# Tuning a nanobody against a bacterial ester cyclase

The starting design is a nanobody modelled against a bacterial ester cyclase, with CDR3 making most of the contacts.

Target: MQRSPLWLEYSLSGRKRGRSVTEDEAIEVARGIVACDNARDLEGYRALLWDDYHAEVNGAEGVTSGDAEADSLARYWRGFSDGYAAEELVVASGNIVTMRYRLTGTNDGEMEGRPATGRKIDVAGCTIFEVEEGRVRRVFRYLDVFTWLGQLGMLPADDT

Starting nanobody: EVQLVESGGGLVQPGGSLRLSCTASGMILGGGAMGWYRQAPGNQRELAATIDNSGFTLYADSVKGRFTISRDKNTVYLQMNSLKPEDTAVYYCHLIRFIGGLVFDDYWGQGTQVTVSS

Structure prediction before any mutation:
């Protein structure tokens, strides 16, 4: 067994290099997305997206442009004026960032022709971000649809 | 603009079967759930069955074991077996989508009548 400074320096160096500058930068872009959403900063949010941004949501194609994504976010804000995304976990591998988060809010506004319900949401979500040159190119977003629907009163109530 | 087209309703005797189908046409974005709600005269519209993009299903207690929902892309099917008079209702196809992450919208079909009567 060796106690040389070399193995200690290697261990610290290896841990220091376990996440590259690229990964740190990608995480900051993903965190920037969440920060702009929470701050209601639509311009900042849009600036973090490529024009040809793509979203996949629950395994199906979502919006296919940065403009459409920003539009959908603004519509979400109208339905949930107190909506908030709390980061719970973030990891990166190269330019790919995985973030687990929790969404909370009150359905206090109209959404897509559906009147406000006054009901609260508290739902886990996970988004995989593909970051290129300081902006998000693509996401794969996963939300618990049935929890969301149940909280908004769109599923059967328990027998009483 | 999404349009939902239902088919397969009709008149059937108790214990019989029907198969409903619903096809979503137009621009389909996002992942969510697609399924069937029903409304008998004088009642509120209630969920019968729904299926999400991952294949998870939910059924009303009153139809469990008798109805089976399935999905192939933009088409959802409801196999209704062992039909009872209390299943008599207008059945509406329903689509809910999450298109830009956190926003959802929903669409309703025109409805198809199911009548279970001796």
């Amino acid at each position: 067994m060796q106690r040389s400074p070399l193995w200690l320096e290697y261990s610290l160096s290896g841990r220091k290099r376990g996440r590259s500058v690229t990964e740190d930068e990608a995480i900051e872009v993903a965190r920037g997305i969440v920060a702009c959403d929470n701050a209601r900063d639509l311009e900042g949010y849009r600036a973090l997206l490529w024009d040809d941004y793509h979203a996949e949501v629950n395994g199906a194609e979502g919006v296919t442009s940065g403009d459409a994504e920003a539009d959908s976010l603004a519509r979400y804000w109208r339905g949930f004026s107190d909506g908030y995304a709390a980061e719970e976990l973030v990891v990166a591998s190269g330019n790919i960032v995985t973030m687990r988060y929790r969404l909370t809010g009150t359905n206090d506004g109209e959404m897509e022709g559906r009147p406000a319900t006054g009901r609260k949401i508290d739902v886990a979500g996970c988004t995989i971000f593909e970051v290129e040159e300081g902006r998000v190119r693509r996401v794969f977003r996963y939300l618990d649809v049935f929890t969301w629907l149940g909280q908004l009163g769109m599923l059967p109530a328990d027998d009483t | 603009e999404v349009q939902l087209v239902e088919s397969g309703g009709g008149l059937v005797q108790p214990g019989g079967s029907l198969r409903l189908s619903c096809t979503a046409s137009g621009m389909i974005l996002g992942g969510g759930a697609m399924g069937w709600y029903r409304q008998a005269p004088g009642n509120q519209r209630e969920l019968a069955a729904t299926i999400d993009n991952s294949g998870f299903t939910l059924y009303a207690d009153s139809v469990k074991g008798r109805f089976t929902i399935s999905r192939d892309k933009n088409t959802v099917y409801l196999q209704m077996n062992s039909l009872k008079p209390e299943d008599t209702a207008v059945y509406y196809c329903h689509l809910i989508r999450f298109i830009g992450g956190l926003v959802f919208d929903d669409y309703w079909g025109q409805g198809t009548q199911v009548t279970v009567s001796s």

Numbering is sequential along each chain, with no antibody scheme. All structures and binding effects here are computed predictions, not measurements.

In CDR3, Phe98, Leu102 and Phe104 lie against a largely hydrophobic surface that includes the target's Tyr76, Leu143, Trp148 and Met154, while Asp106 forms a salt bridge with the target's Arg114. CDR2 gathers around the target's Phe146, and Gly31 in CDR1 hydrogen-bonds to the target's Val57 and Asn58.

Each trial is compared with the baseline, the best design so far.

## Trial 1: N53D/I99V

Q: What does N53D in CDR2 do alongside I99V in CDR3?

A: The pair is predicted to be harmless. Position 53 loses its hydrogen bond to the target's Asn58, and position 99 its backbone bond to the target's Val63. The binder's Arg97 gains a bond to the target's Glu61 backbone, which may compensate. The baseline stands.

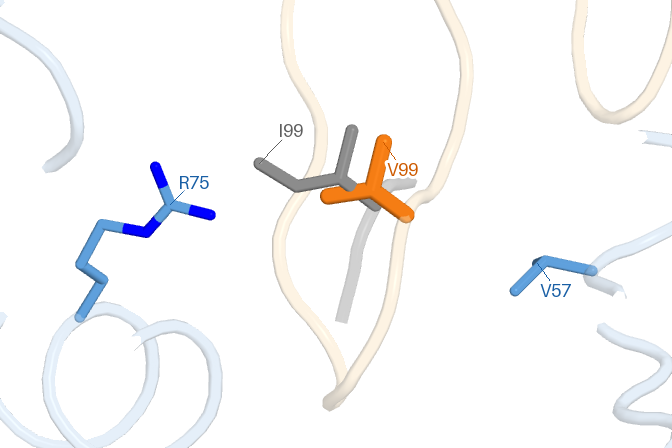
I99V near the target's Val57 and Arg75, with the old side chain gray, the new one orange and target residues blue. Throughout, dashed lines are the polar contacts of just the one model drawn; some don't hold up in repeat predictions, and the text doesn't count them.

## Trial 2: G32M/F104N

Q: How does the design take G32M in CDR1 and F104N in CDR3?

A: Predicted binding is reduced, and both swaps are dropped. No reliable pose emerges, so the new contacts are unknown. Asparagine removes a ring that lay against the target's Met111, Trp148 and Met154, while methionine adds bulk where glycine grazed the target's Val145. Either could be responsible.

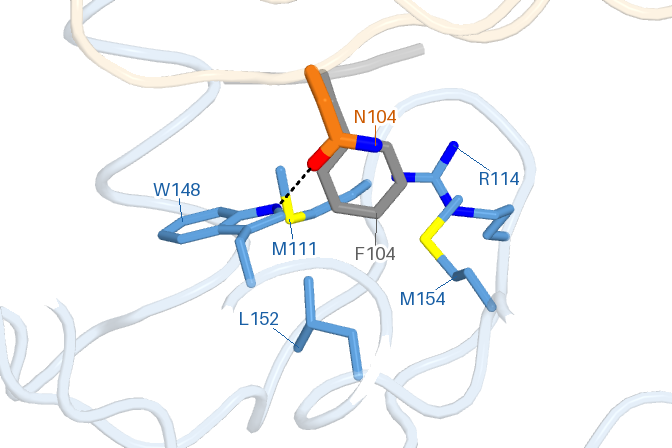
F104N with the target's Met111, Arg114, Trp148, Leu152 and Met154.

## Trial 3: L29Q/G30L

Q: What comes of L29Q/G30L, side by side in CDR1?

A: Predicted binding is unchanged, as is the baseline. Both positions are peripheral before and after, with the new side chains only brushing the target around Ala60. The binder's Gly31 loses its hydrogen bonds, while its Gly100 gains one to the target's Arg141.

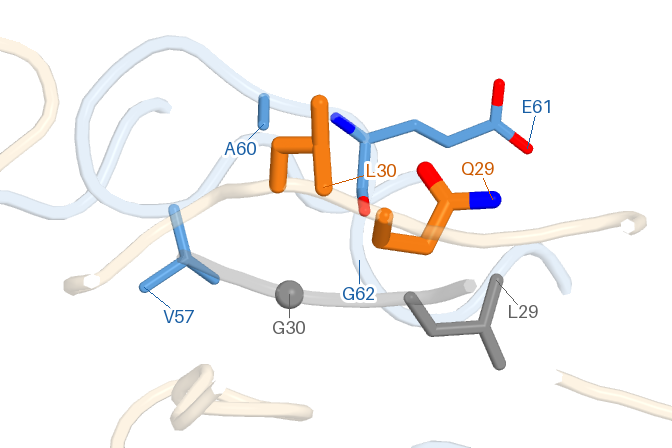
L29Q/G30L beside the target's Val57, Ala60, Glu61 and Gly62.

## Trial 4: G101T/F104E

Q: What happens with G101T/F104E in CDR3?

A: These swaps are predicted to be harmless and are not kept. Where glycine hardly reached the target, Thr101 hydrogen-bonds to the target's Tyr45, Glu69 and Ser72. Glu104 gives up the ring's contacts with the target's Leu152 and Met154, but still meets Met111 and Trp148 and forms a salt bridge with Arg114. New polar bonds may offset the lost packing.

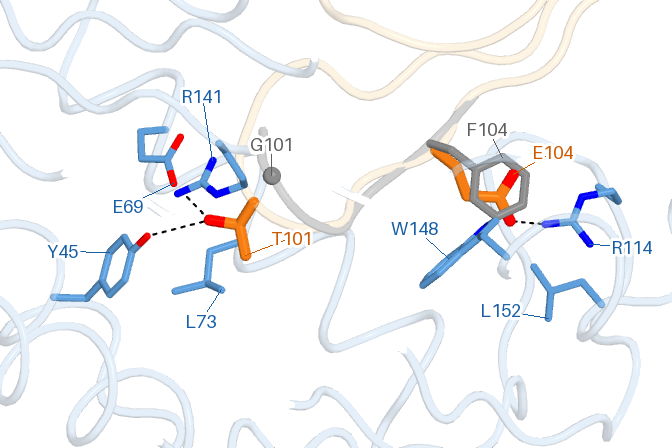
G101T/F104E among the target's Tyr45, Glu69, Arg114 and Trp148.

## Trial 5: G30S/D52F

Q: And G30S in CDR1 with D52F in CDR2?

A: Predicted binding is unchanged, although the pose shifts. Asp52 lay against the target's Phe146, whereas Phe52 meets its Leu149. Ser30 remains marginal, and the binder's Gly31 and Tyr37 lose hydrogen bonds as other contacts form. The baseline stays.

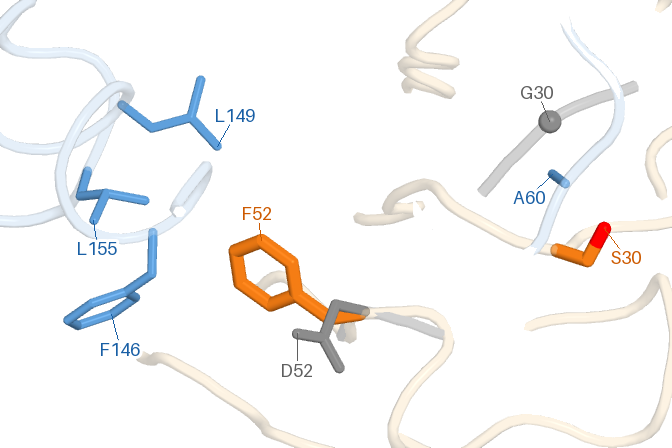
G30S/D52F with the target's Ala60, Phe146, Leu149 and Leu155, the old binder overlaid on the new pose.

## Trial 6: G31R/G32R

Q: What is the effect of G31R/G32R in CDR1?

A: Predicted binding is sharply reduced, and the pair is discarded. Gly31 bonded to the target's Val57 and Asn58, but the new design has no trustworthy pose to inspect. As in trial 2, Gly32 has been replaced by a long side chain, suggesting that this position needs glycine's small size or flexibility.

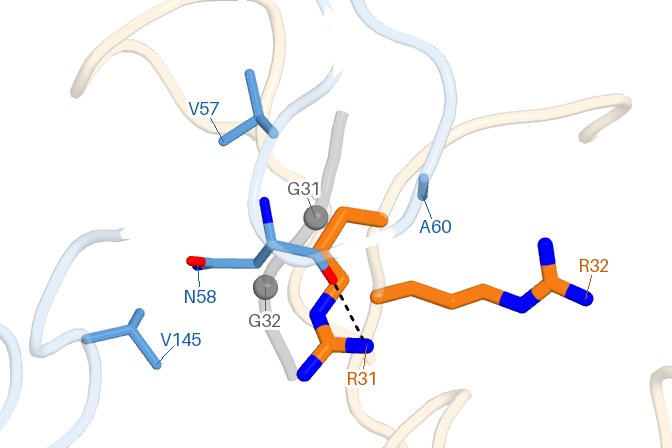
G31R/G32R near the target's Val57, Asn58, Ala60 and Val145.

## Trial 7: F56R/V103T

Q: How do F56R in CDR2 and V103T in CDR3 fare?

A: Together they are predicted to be helpful, and they enter the baseline. Arg56 still lies against the target's Phe146 and adds a salt bridge to its Asp144. Thr103 keeps valine's branched shape and its packing against the target's Ser72 and Arg75, while adding a hydrogen bond to the Ser72 backbone. Both plausibly suit these partly polar surroundings, but neither is tested alone.

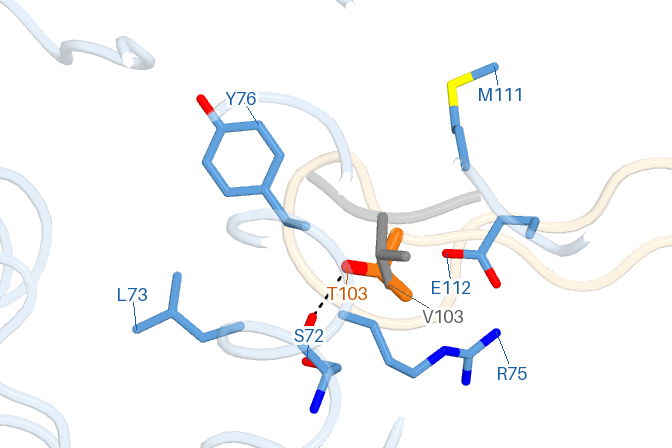
V103T with the target's Ser72, Arg75, Tyr76 and Glu112.

## Trial 8: R56S/G100D

Q: What follows from R56S in CDR2 plus G100D in CDR3?

A: Predicted binding is unchanged, so neither is carried forward. Ser56 still touches the target's Phe146 but loses the salt bridge. Asp100, replacing a glycine with little contact, bridges to the target's Arg141 and hydrogen-bonds to its Tyr53, though it also approaches the like-charged Glu69. Gains and losses may cancel.

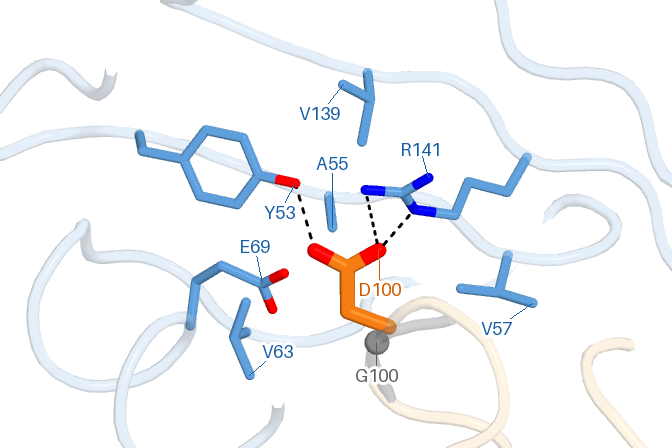
G100D among the target's Tyr53, Val63, Glu69 and Arg141.

## Trial 9: D52L/D106E

Q: What about D52L in CDR2 with D106E in CDR3?

A: Predicted binding is improved, giving a new baseline. Each position keeps its partner on the target: Phe146 for Leu52 and Arg114 for Glu106. Leucine likely suits an aromatic neighbor better than aspartate, and glutamate offers the same charge with longer reach, though their effects cannot be separated. The binder's Tyr37 gains a hydrogen bond to that arginine, while its Arg56 loses the salt bridge.

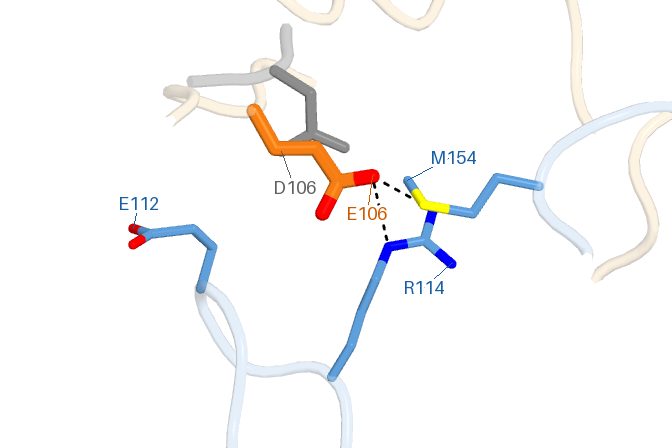
D106E with the target's Glu112, Arg114 and Met154.

## Trial 10: I96M/F98I/G100L

Q: How does CDR3 respond to I96M/F98I/G100L?

A: The trio is predicted to be harmful and is set aside. Met96 packs more closely against the target's Leu149 and Met154, Ile98 keeps phenylalanine's partners, and Leu100 reaches the target's Ser72, Leu73 and Arg141. However, the binder's Ile99 loses its backbone bond and packing with the target's Val63. The added bulk may displace the loop.

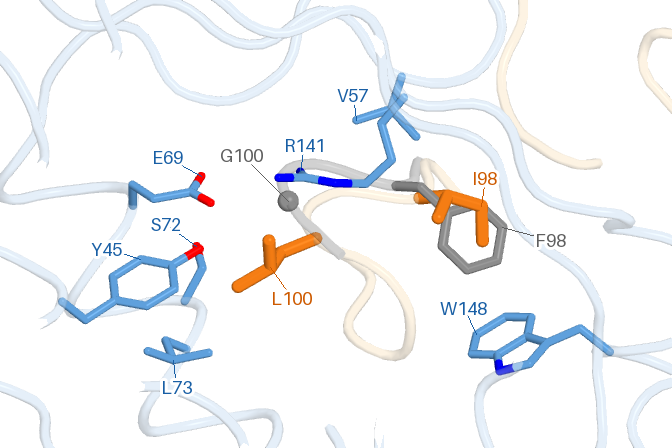
F98I/G100L among the target's Val57, Ser72, Leu73, Arg141 and Trp148.

## Trial 11: R97F/I99V

Q: What do R97F and I99V do together in CDR3?

A: They are predicted to be harmless, leaving the baseline in place. Phe97 loses arginine's bond to the target's Glu61 and finds no lasting partner. Val99 drops contact with the target's Ser72 but keeps the Val63 backbone bond, which needs no particular side chain. Hydrogen bonds elsewhere in the loop come and go.

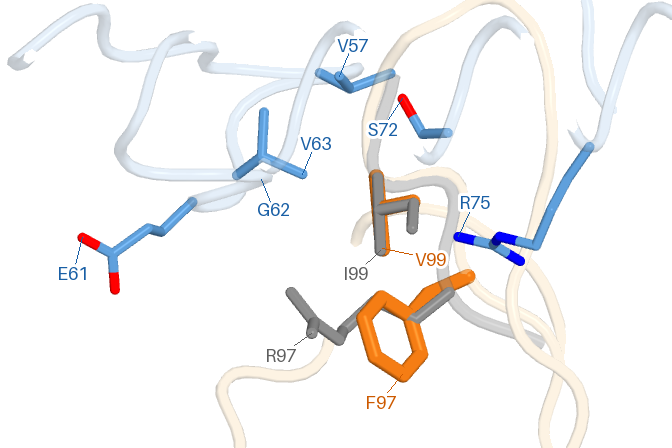
R97F/I99V with the target's Glu61, Gly62, Val63 and Ser72.

## Trial 12: L58H/I99F

Q: Where does L58H in CDR2 with I99F in CDR3 lead?

A: Predicted binding is reduced, and neither is retained. His58 keeps leucine's contacts with the target's Phe146, Leu155 and Pro156, even adding a hydrogen bond. Phe99 still bonds to the target's Val63. The binder's Arg97 and Thr103 lose hydrogen bonds, but similar losses were tolerated in trial 11, so the contacts offer no clear explanation.

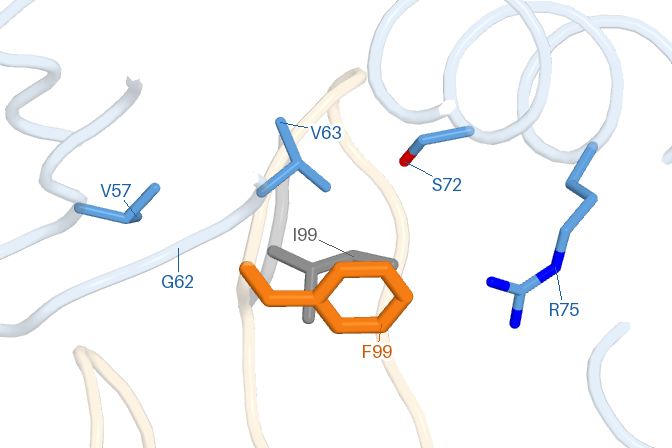
I99F near the target's Val57, Gly62, Val63 and Ser72.

## Trial 13: A33V

Q: What does A33V in CDR1 do by itself?

A: This swap is predicted to be helpful and joins the baseline. Alanine had no consistent contact, whereas valine reaches the target's Leu149. Its extra methyl groups probably fill a gap beside this hydrophobic helix residue. The binder's Phe104 loses contact with the target's Met154, but the gain belongs to this single swap.

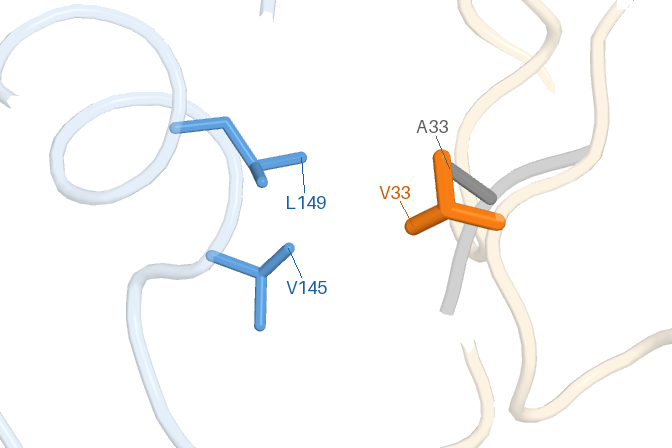
A33V beside the target's Val145 and Leu149.

## Trial 14: T103Y/D105I

Q: How does T103Y/D105I play out in CDR3?

A: The pair is predicted to be harmful, so the baseline holds. Tyr103 trades threonine's bond to the target's Ser72 for one to Glu112 and wider packing. Ile105 removes a like-charge encounter with that glutamate, but also aspartate's salt bridge to the target's Arg75. The binder's Phe104 loses its backbone bond to Arg75 too, so weaker pairing with this arginine may be the cost.

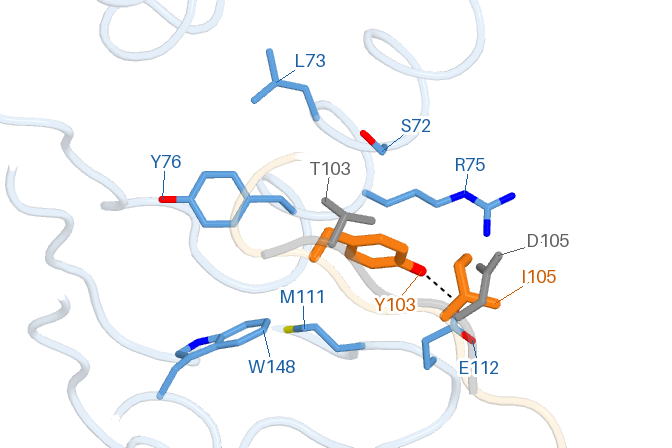
T103Y/D105I with the target's Ser72, Arg75, Tyr76, Met111 and Glu112.

## Trial 15: F98I

Q: What happens when F98I is made alone in CDR3?

A: Predicted binding is unchanged, and the baseline keeps phenylalanine. Isoleucine touches the same target residues, Val57, Val145 and Trp148, so a hydrophobic side chain seems sufficient without a ring. This points to the other swaps, or the combination, as the problem in trial 10.

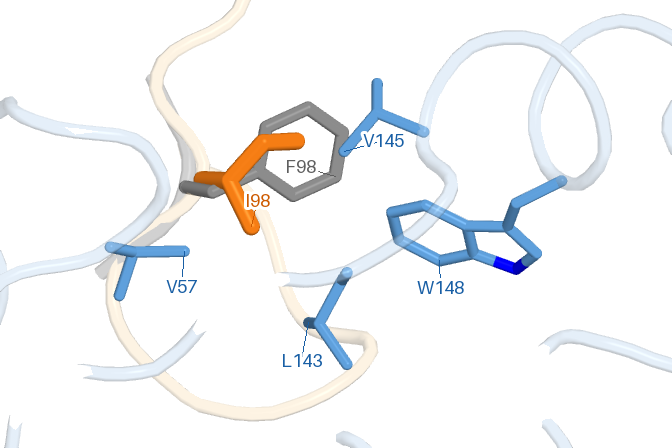
F98I among the target's Val57, Leu143, Val145 and Trp148.

## Trial 16: G31N/I96L

Q: What results from G31N in CDR1 with I96L in CDR3?

A: Both together are predicted to be harmless and are not adopted. Like glycine, Asn31 only skims the target's Asn58 and Ala60. Leu96 settles against the target's Met154, which isoleucine only grazed, apparently too small a change to matter.

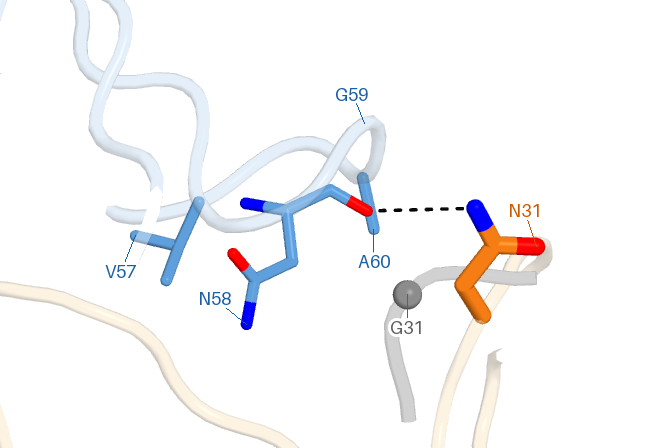
G31N beside the target's Val57, Asn58, Gly59 and Ala60.

## Trial 17: L29V/G31R/G101L

Q: How do L29V/G31R in CDR1 combine with G101L in CDR3?

A: Predicted binding is improved, and all three are kept. Val29 and Arg31 remain at the fringe, near the target's Ala60. Leu101 reaches the target's Tyr101 and Leu103, which glycine did not, and the binder's Asp61 and Ser62 gain hydrogen bonds to the target's Asp159. The new hydrophobic packing is a plausible cause, though it is not isolated. Tolerance of Arg31 here adds to the suspicion that G32R drove the loss in trial 6.

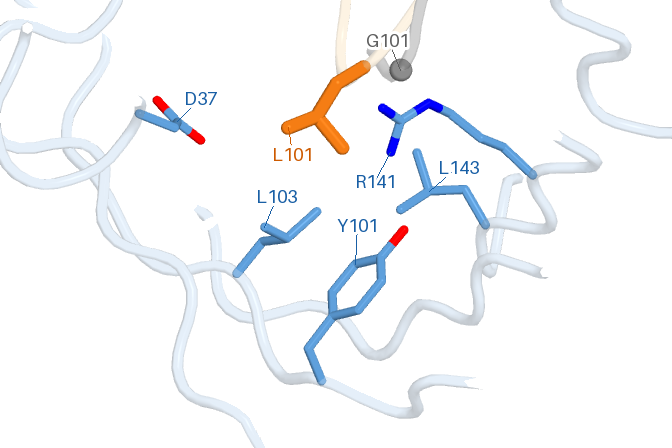
G101L with the target's Asp37, Tyr101, Leu103, Arg141 and Leu143.

## The resulting design

The best design carries L29V/G31R/A33V/D52L/F56R/G101L/V103T/D106E. Its predicted binding is greatly improved over the start, with a confidently modelled interface.

Final nanobody: EVQLVESGGGLVQPGGSLRLSCTASGMIVGRGVMGWYRQAPGNQRELAATILNSGRTLYADSVKGRFTISRDKNTVYLQMNSLKPEDTAVYYCHLIRFIGLLTFDEYWGQGTQVTVSS

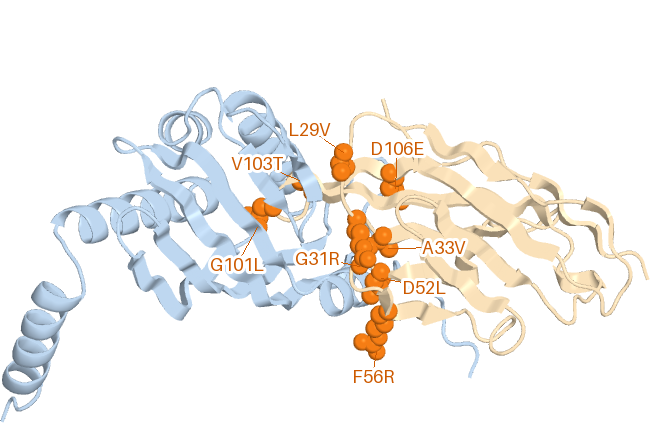
The final complex, with the target pale blue, the binder pale orange and side chains that differ from the start as orange spheres.

## What this target wants

The predictions favor a hydrophobic CDR3 core. Binder position 98 takes phenylalanine or isoleucine against the target's Val57, Val145 and Trp148. The binder's Leu101 and Leu102 cover the target's Tyr101, Leu103 and Leu143, while its Phe104 lies against the target's Trp148 and Met154.

A second hydrophobic patch, the target's Phe146, Leu149, Leu155 and Pro156, suits aliphatic binder residues: Val33, Leu47, Leu52 and Leu58. Only Val33 has its predicted benefit shown in isolation.

Around the core, the models favor polar partners: a small hydroxyl side chain at binder position 103 for the target's Ser72, and acids at 105 and 106 for the target's Arg75 and Arg114. Binder position 99 supplies a backbone bond to the target's Val63, while 29 to 31 tolerate varied side chains.

The predictions argue most against long side chains at binder position 32. The combinations G32M/F104N, I96M/F98I/G100L, L58H/I99F and T103Y/D105I are also disfavored, and the last three show that adding local contacts need not improve predicted binding.